# Minibinder variants against a YceD family protein

The target was a YceD family protein from Paeniroseomonas aquatica.

Target sequence: MPPELTLPEFHRPVPLGTVGQAGRRLALEATPEECAALAGRLGILDLASLTASLQLLPEEGGSVRVEGRLVARLTQACVVSLDPVGQAVDEEIAFRLLPPGREPQDGPDDIDEIESPDGIADLGEALAELLALALDPYPRAPAAELPAEAGGAVTGGFAALAALRRKG

Starting minibinder: STRRRRIRVYVRKDGKEYMLLADILLDEDPYPIKFAIKKPDGTFERILLDLPPEVIERIYNEGSSMPYSELAEIFEKAFKKWLEEQ

Backbone model:
Amino acid sequence: MPPELTLPEFHRPVPLGTVGQAGRRLALEATPEECAALAGRLGILDLASLTASLQLLPEEGGSVRVEGRLVARLTQACVVSLDPVGQAVDEEIAFRLLPPGREPQDGPDDIDEIESPDGIADLGEALAELLALALDPYPRAPAAELPAEAGGAVTGGFAALAALRRKG
Amino acid sequence: STRRRRIRVYVRKDGKEYMLLADILLDEDPYPIKFAIKKPDGTFERILLDLPPEVIERIYNEGSSMPYSELAEIFEKAFKKWLEEQ
Repeated sequence: MPPELTLPEFHRPVPLGTVGQAGRRLALEATPEECAALAGRLGILDLASLTASLQLLPEEGGSVRVEGRLVARLTQACVVSLDPVGQAVDEEIAFRLLPPGREPQDGPDDIDEIESPDGIADLGEALAELLALALDPYPRAPAAELPAEAGGAVTGGFAALAALRRKG
Repeated sequence: STRRRRIRVYVRKDGKEYMLLADILLDEDPYPIKFAIKKPDGTFERILLDLPPEVIERIYNEGSSMPYSELAEIFEKAFKKWLEEQ
């Protein structure tokens, strides 16, 4: 066992074949060690908590629909001052886990589809990806901004400028 | 509560694989497009991709009905360019 390099990853593997006809409910919570590792992967100052309540529903053809709610509390660095900015994520989520050999479809179905080439889906990694997309791209702590819930109306002008320079 | 189209694109650079995650958020007006990458070392970064204005407008108007493969080609092209500029 590699003792010193491994922060616990937020791994929650689910073999698709183990989801019975009645479905499966999961309540996932990252441990403090998993939150610390995720904060590093996400490039944020702190992940205080990450939880999800999920319902897994089998579908014809071997896919599994996942529906639920993702809740996180975290801190990002202000793009201008580097001061901590508190953020909350509270989102309804839905996606489909595809069995081996199936790829996301072209068609009218607009639910997010995730490939599982070995028949095992890592719900922890899927949630980490969703959290990464939910992060404020330009966190900013203006002089009068409230510390919590700061991401709504505030835009990170300096970060947008820096991002444009990187692109261009 | 948020309807979305998520497109996953994989690009290799210098023998290493990057994944782009792109979300088109269908319940907002206009449709925002969010991008994040997962780097080969497993870390994430929120990024902006430079898309032509006519492409942005098309996604805004038609993003709920565009084929996945077409969205993937658009985002792959922009992502490859972004990676080359790093």

All structures and binding outcomes described here came from computation, and none was measured.

## 1. Lys38Phe and Tyr68Phe

The binder's Lys38 formed salt bridges with target Glu125 and Glu129, despite the nearby positive Arg41, while its Tyr68 lay against target Pro104 and Asp106. With both changed to phenylalanine, predicted affinity was lower. Phe38 merely rested on Glu129, and Phe68 kept Asp106 but lost Pro104. Giving up two salt bridges probably hurt, though the substitutions were not tested separately.

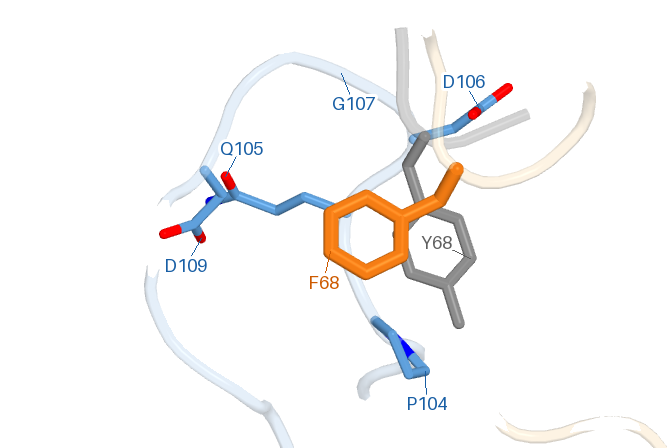
Tyr68Phe near target Pro104 and Asp106, with the old side chain gray, the new one orange and target residues blue. Only one of the repeated predictions is pictured each time, with dashes for its possible hydrogen bonds; the text counts only contacts that most of the models share.

## 2. Asp50Ile

Asp50, in a binder loop, had no lasting contact with the target. Computed binding was essentially unchanged by isoleucine. The binder shifted, but Ile50 also found no partner.

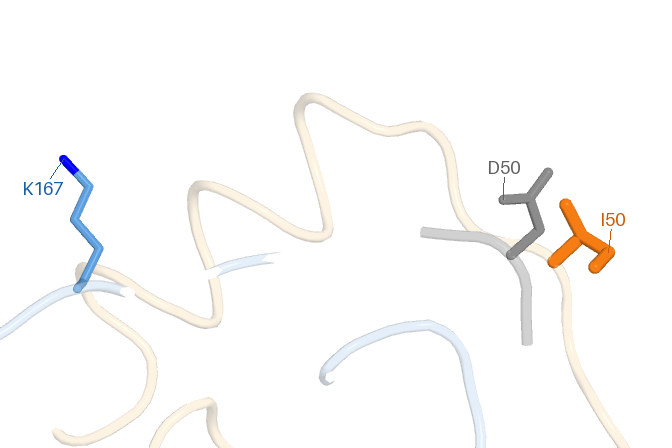
Asp50Ile with target Lys167.

## 3. Glu45Lys and Leu48Ala

Binder Glu45, on strand 4, only grazed target Arg166, and the loop residue Leu48 only grazed target Tyr138. The variant ranked level with the reference, still the starting design. Neither new residue held a contact, suggesting that those glancing touches contributed little.

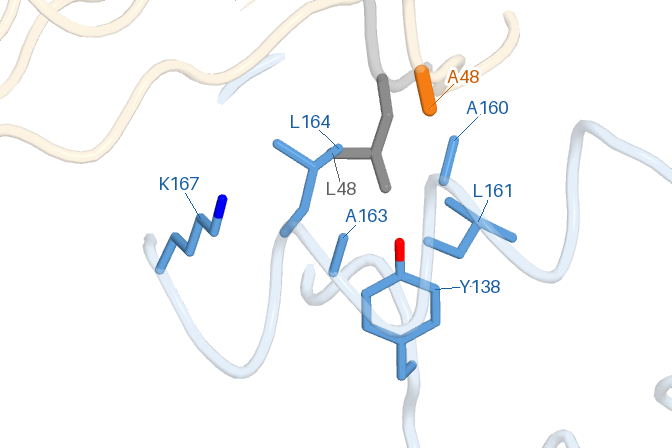
Leu48Ala with target Tyr138, Leu161 and Leu164.

## 4. Arg6Tyr

On binder strand 1, Arg6 lay against target Leu130 and Leu133 and made a salt bridge with Asp112. Tyrosine was predicted to bind about as well. It lost the salt bridge but still touched all three residues, so covering this surface may have mattered more than charge.

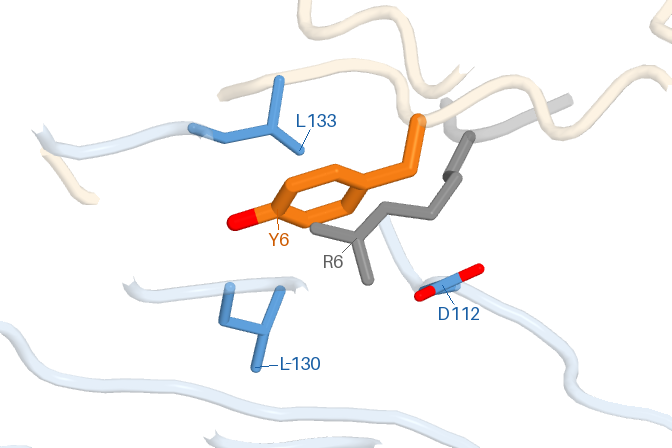
Arg6Tyr with target Asp112, Leu130 and Leu133.

## 5. Arg8Tyr and Leu48Arg

Binder Arg8, also on strand 1, paired with target Asp112 and Glu129 and leaned on Ile114, whereas Leu48 brushed target Tyr138. The calculation disfavored this variant. Tyr8 only skimmed Glu113, Ile114 and Glu129, and Arg48 stayed as marginal as the leucine. The lost salt bridges were the likelier cause, since a neutral ring cannot offset two acidic side chains.

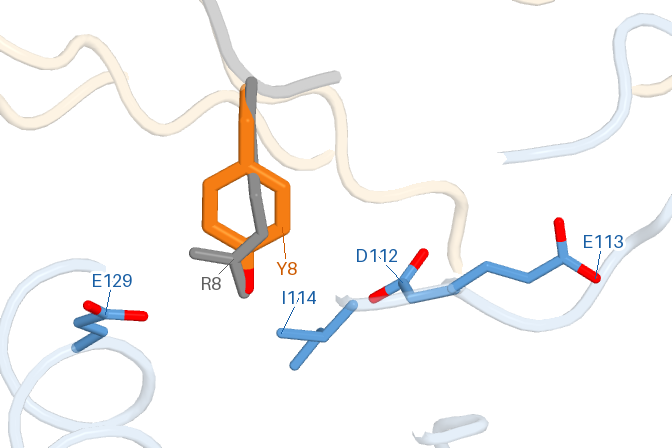
Arg8Tyr with target Asp112, Glu113, Ile114 and Glu129.

## 6. Phe44Tyr and Glu85Tyr

Phe44, on binder strand 4, sat among target Arg41, Leu42, Ala128, Glu129 and Ala132, with a backbone-to-backbone hydrogen bond to Arg41. Binder Glu85, in helix 2, was outside the interface. Predicted affinity held steady. Tyr44 kept most of these contacts and added a hydrogen bond to Glu125, but binder Lys38 lost its salt bridge to Glu129, perhaps cancelling the gain. Tyr85 made no stable contact.

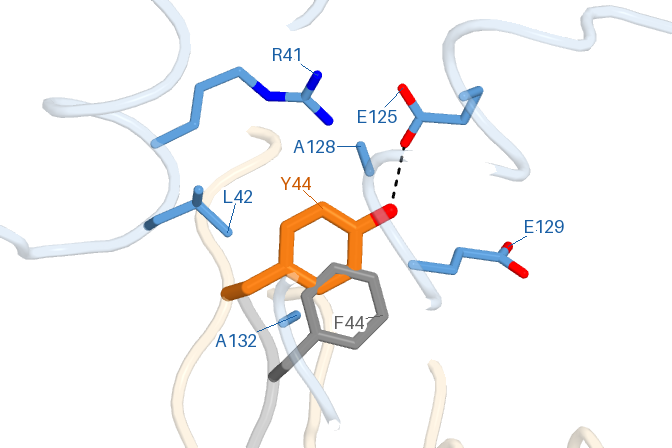
Phe44Tyr with target Arg41, Leu42, Glu125, Ala128, Glu129 and Ala132.

## 7. Ala36Lys

Ala36, on binder strand 3, touched target Leu133. Lysine left the ranking much as it was. It additionally reached Ala132 and hydrogen-bonded to its backbone, but binder Arg46 lost its bond to the target's Leu135 backbone, possibly an even trade.

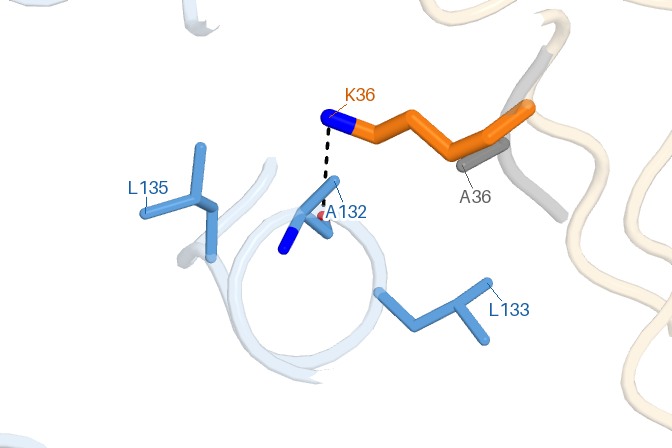
Ala36Lys with target Ala132, Leu133 and Leu135.

## 8. Arg46His and Leu48Glu

Arg46, on binder strand 4, hydrogen-bonded to the backbone of target Leu133 and Leu135 and rested on Leu133 and Pro137. Binder Leu48 had its faint contact with target Tyr138. Computed binding went up, and this variant became the reference.

His46 stayed against Leu133 and Pro137 and bonded to the backbone of Ala132 and Leu135, while Glu48 hydrogen-bonded to Tyr138. As the binder resettled, its Lys34 also gained a bond to the Leu135 backbone. This fuller network around the end of a target helix may explain the gain, but neither substitution could be credited alone.

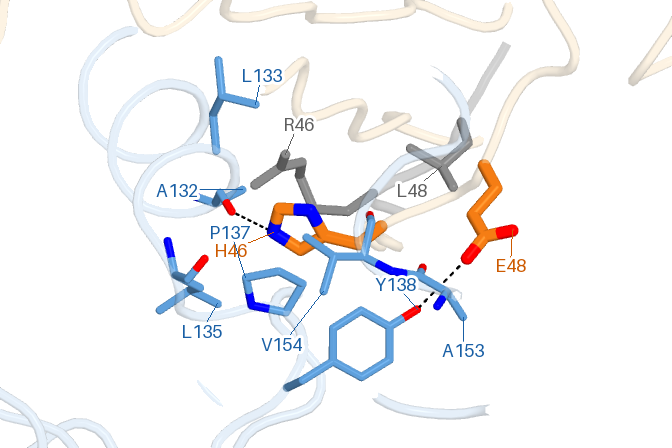
Arg46His and Leu48Glu with target Ala132, Leu133, Leu135, Pro137 and Tyr138.

## 9. Ala36Val

In the new reference, binder Ala36 still touched target Leu133. The calculation showed no real preference between alanine and valine. Val36 added contact with Ala132, but binder His46 slipped off Leu133 and Ser1 off target Glu92, so the extra bulk apparently brought no net benefit.

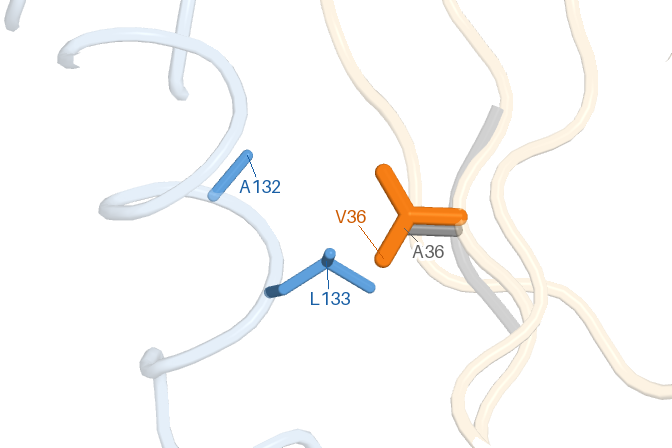
Ala36Val with target Ala132 and Leu133.

## 10. Arg5Lys and Arg8Tyr

On binder strand 1, Arg5 formed a salt bridge with target Asp110, and Arg8 bridged Asp112 and Glu129 beside Ile114. The variant was predicted to bind far worse. Lys5 held no contact despite its charge, and Tyr8 scarcely reached Ile114 and Glu129. Losing three salt bridges to one acidic region plausibly explained the large drop, though each substitution's share was unknown.

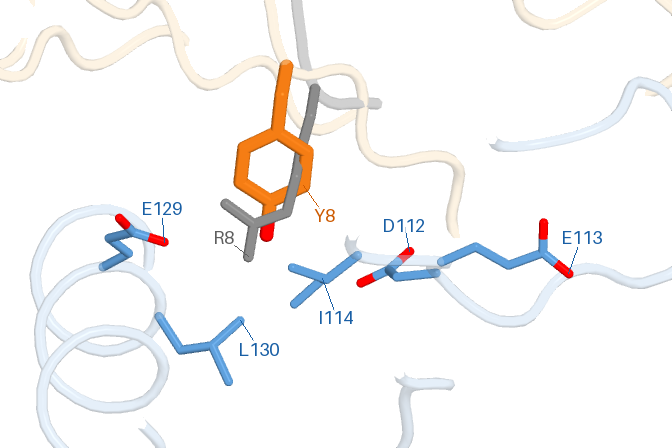
Arg8Tyr with target Asp112, Ile114 and Glu129.

## 11. Arg8Lys and His46Arg

Binder Arg8 had its two salt bridges and its contact with target Ile114, while His46 lay on target Leu133 and Pro137 and bonded to the Ala132 and Leu135 backbone. This variant ranked lower. Lys8 preserved both salt bridges but lost Ile114. Arg46 bonded to the Leu133 and Leu135 backbone, while binder Lys34 lost its bonds to those same residues. Poorer packing at position 8, competition between Arg46 and Lys34, or both could have been responsible.

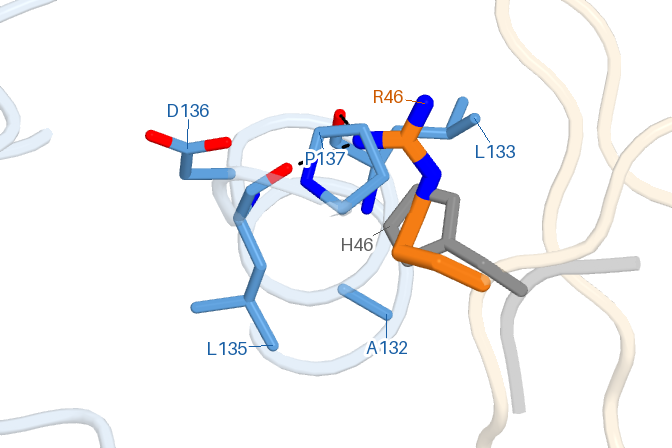
His46Arg with target Ala132, Leu133, Leu135 and Pro137.

## 12. Glu48Tyr

Binder Glu48 hydrogen-bonded to target Tyr138. With tyrosine there, computed binding hardly moved. Tyr48 made no persistent contact, so that bond seemed dispensable, hinting that the gain in variant 8 owed more to His46.

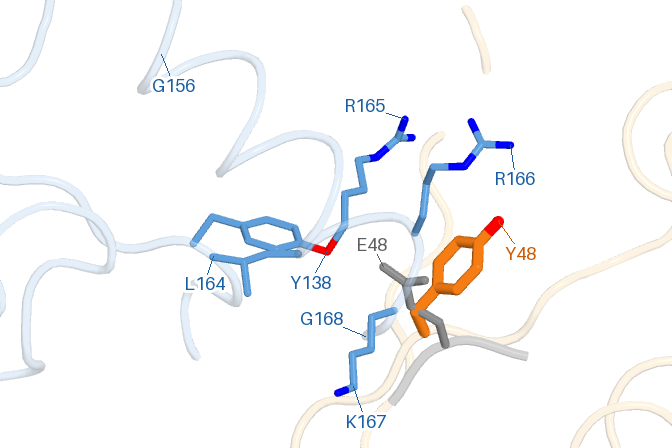
Glu48Tyr with target Tyr138 and residues Leu164 to Gly168.

## 13. Arg8Ile and Leu49Ile

Binder Arg8 engaged target Asp112, Ile114 and Glu129, whereas the loop residue Leu49 had no regular partner. Computed binding went down. Ile8 kept the Ile114 contact without either salt bridge, and Ile49 remained unengaged. Hydrophobic contact alone was probably not enough at position 8.

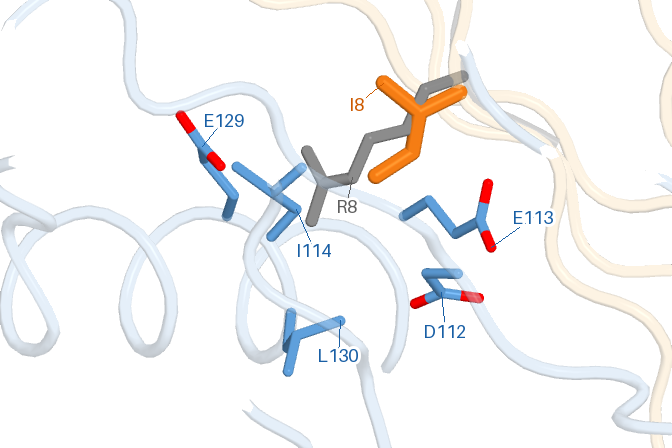
Arg8Ile with target Asp112, Ile114 and Glu129.

## 14. Asp23Gln

Asp23, on binder strand 2, lay against target Leu133. Predicted affinity was higher with glutamine, and the substitution was carried into the reference. Gln23 kept the same contact, and binder Arg6 gained a salt bridge with target Glu91. A neutral amide may have suited a leucine in acidic surroundings better than a carboxylate did, and may have freed Arg6 to pair with the target.

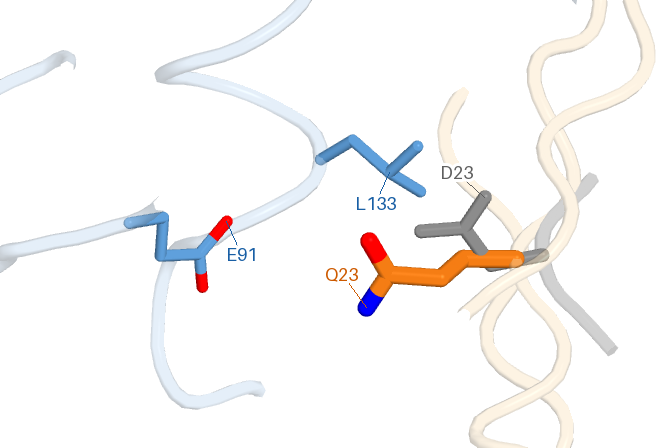
Asp23Gln with target Glu91 and Leu133.

## 15. Leu25Asp and Glu85Gln

Neither Leu25, on binder strand 2, nor Glu85, in helix 2, made regular contact with the target. The variant ranked alongside the reference and was not kept. Both new residues stayed out of the interface. Binder Lys34 lost its bonds to the target's Ala134 and Leu135 backbone, at no evident cost.

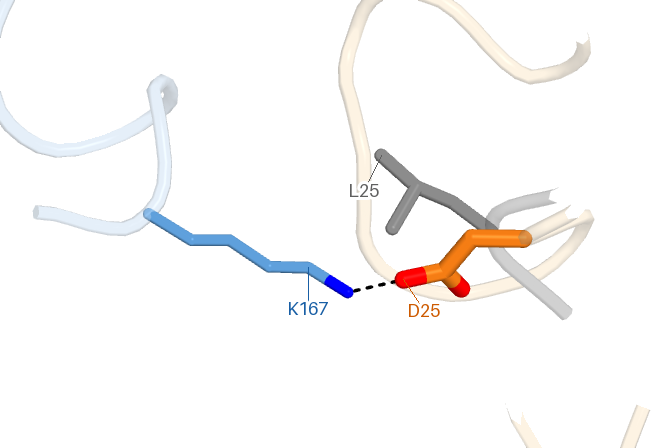
Leu25Asp with target Lys167.

## Final design and what the target wants

The best design was variant 14, carrying Asp23Gln, Arg46His and Leu48Glu. It ranked higher than the start, and its interface was modelled with confidence.

Final sequence: STRRRRIRVYVRKDGKEYMLLAQILLDEDPYPIKFAIKKPDGTFEHIELDLPPEVIERIYNEGSSMPYSELAEIFEKAFKKWLEEQ

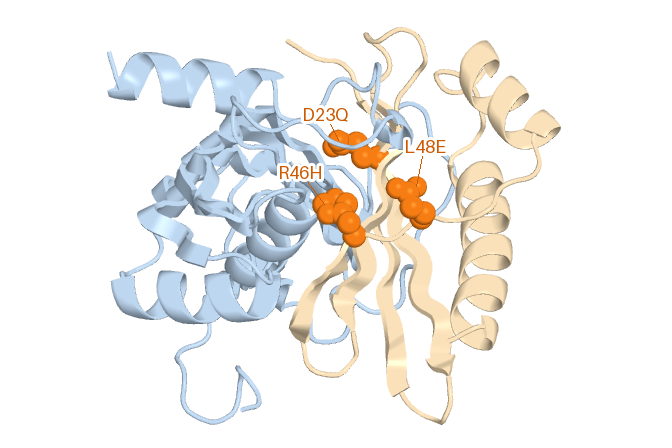
The final complex, with the target pale blue, the binder pale orange and side chains that differ from the start as orange spheres.

The predictions favored positive side chains facing the target's acidic residues: binder Arg4 and Arg6 at Glu91, Arg5 at Asp110, Arg8 at Asp112 and Glu129, and Lys38 at Glu125 and Glu129. Arginine at position 8 supplied both charge and contact with Ile114. Every variant that replaced Arg5, Arg8 or Lys38 ranked lower, although each carried a second substitution.

Target Leu133 was covered by binder Arg6, Leu21, Gln23, Lys34, Ala36 and His46. Here the calculation favored neutral glutamine over aspartate at position 23, and probably histidine over arginine at 46, with His46 and Lys34 bonding to the target backbone. Both aromatic residues tried at position 44 fitted beside target Leu42, Ala128 and Ala132, while binder Tyr68 and Ser69 held target Asp106.

Positions 6, 36 and 48 tolerated other side chains, and changes at 25, 45, 50 and 85 brought no predicted gain. The main things to avoid, by these predictions, were stripping the basic residues from the acidic patch and placing a negative charge at position 23.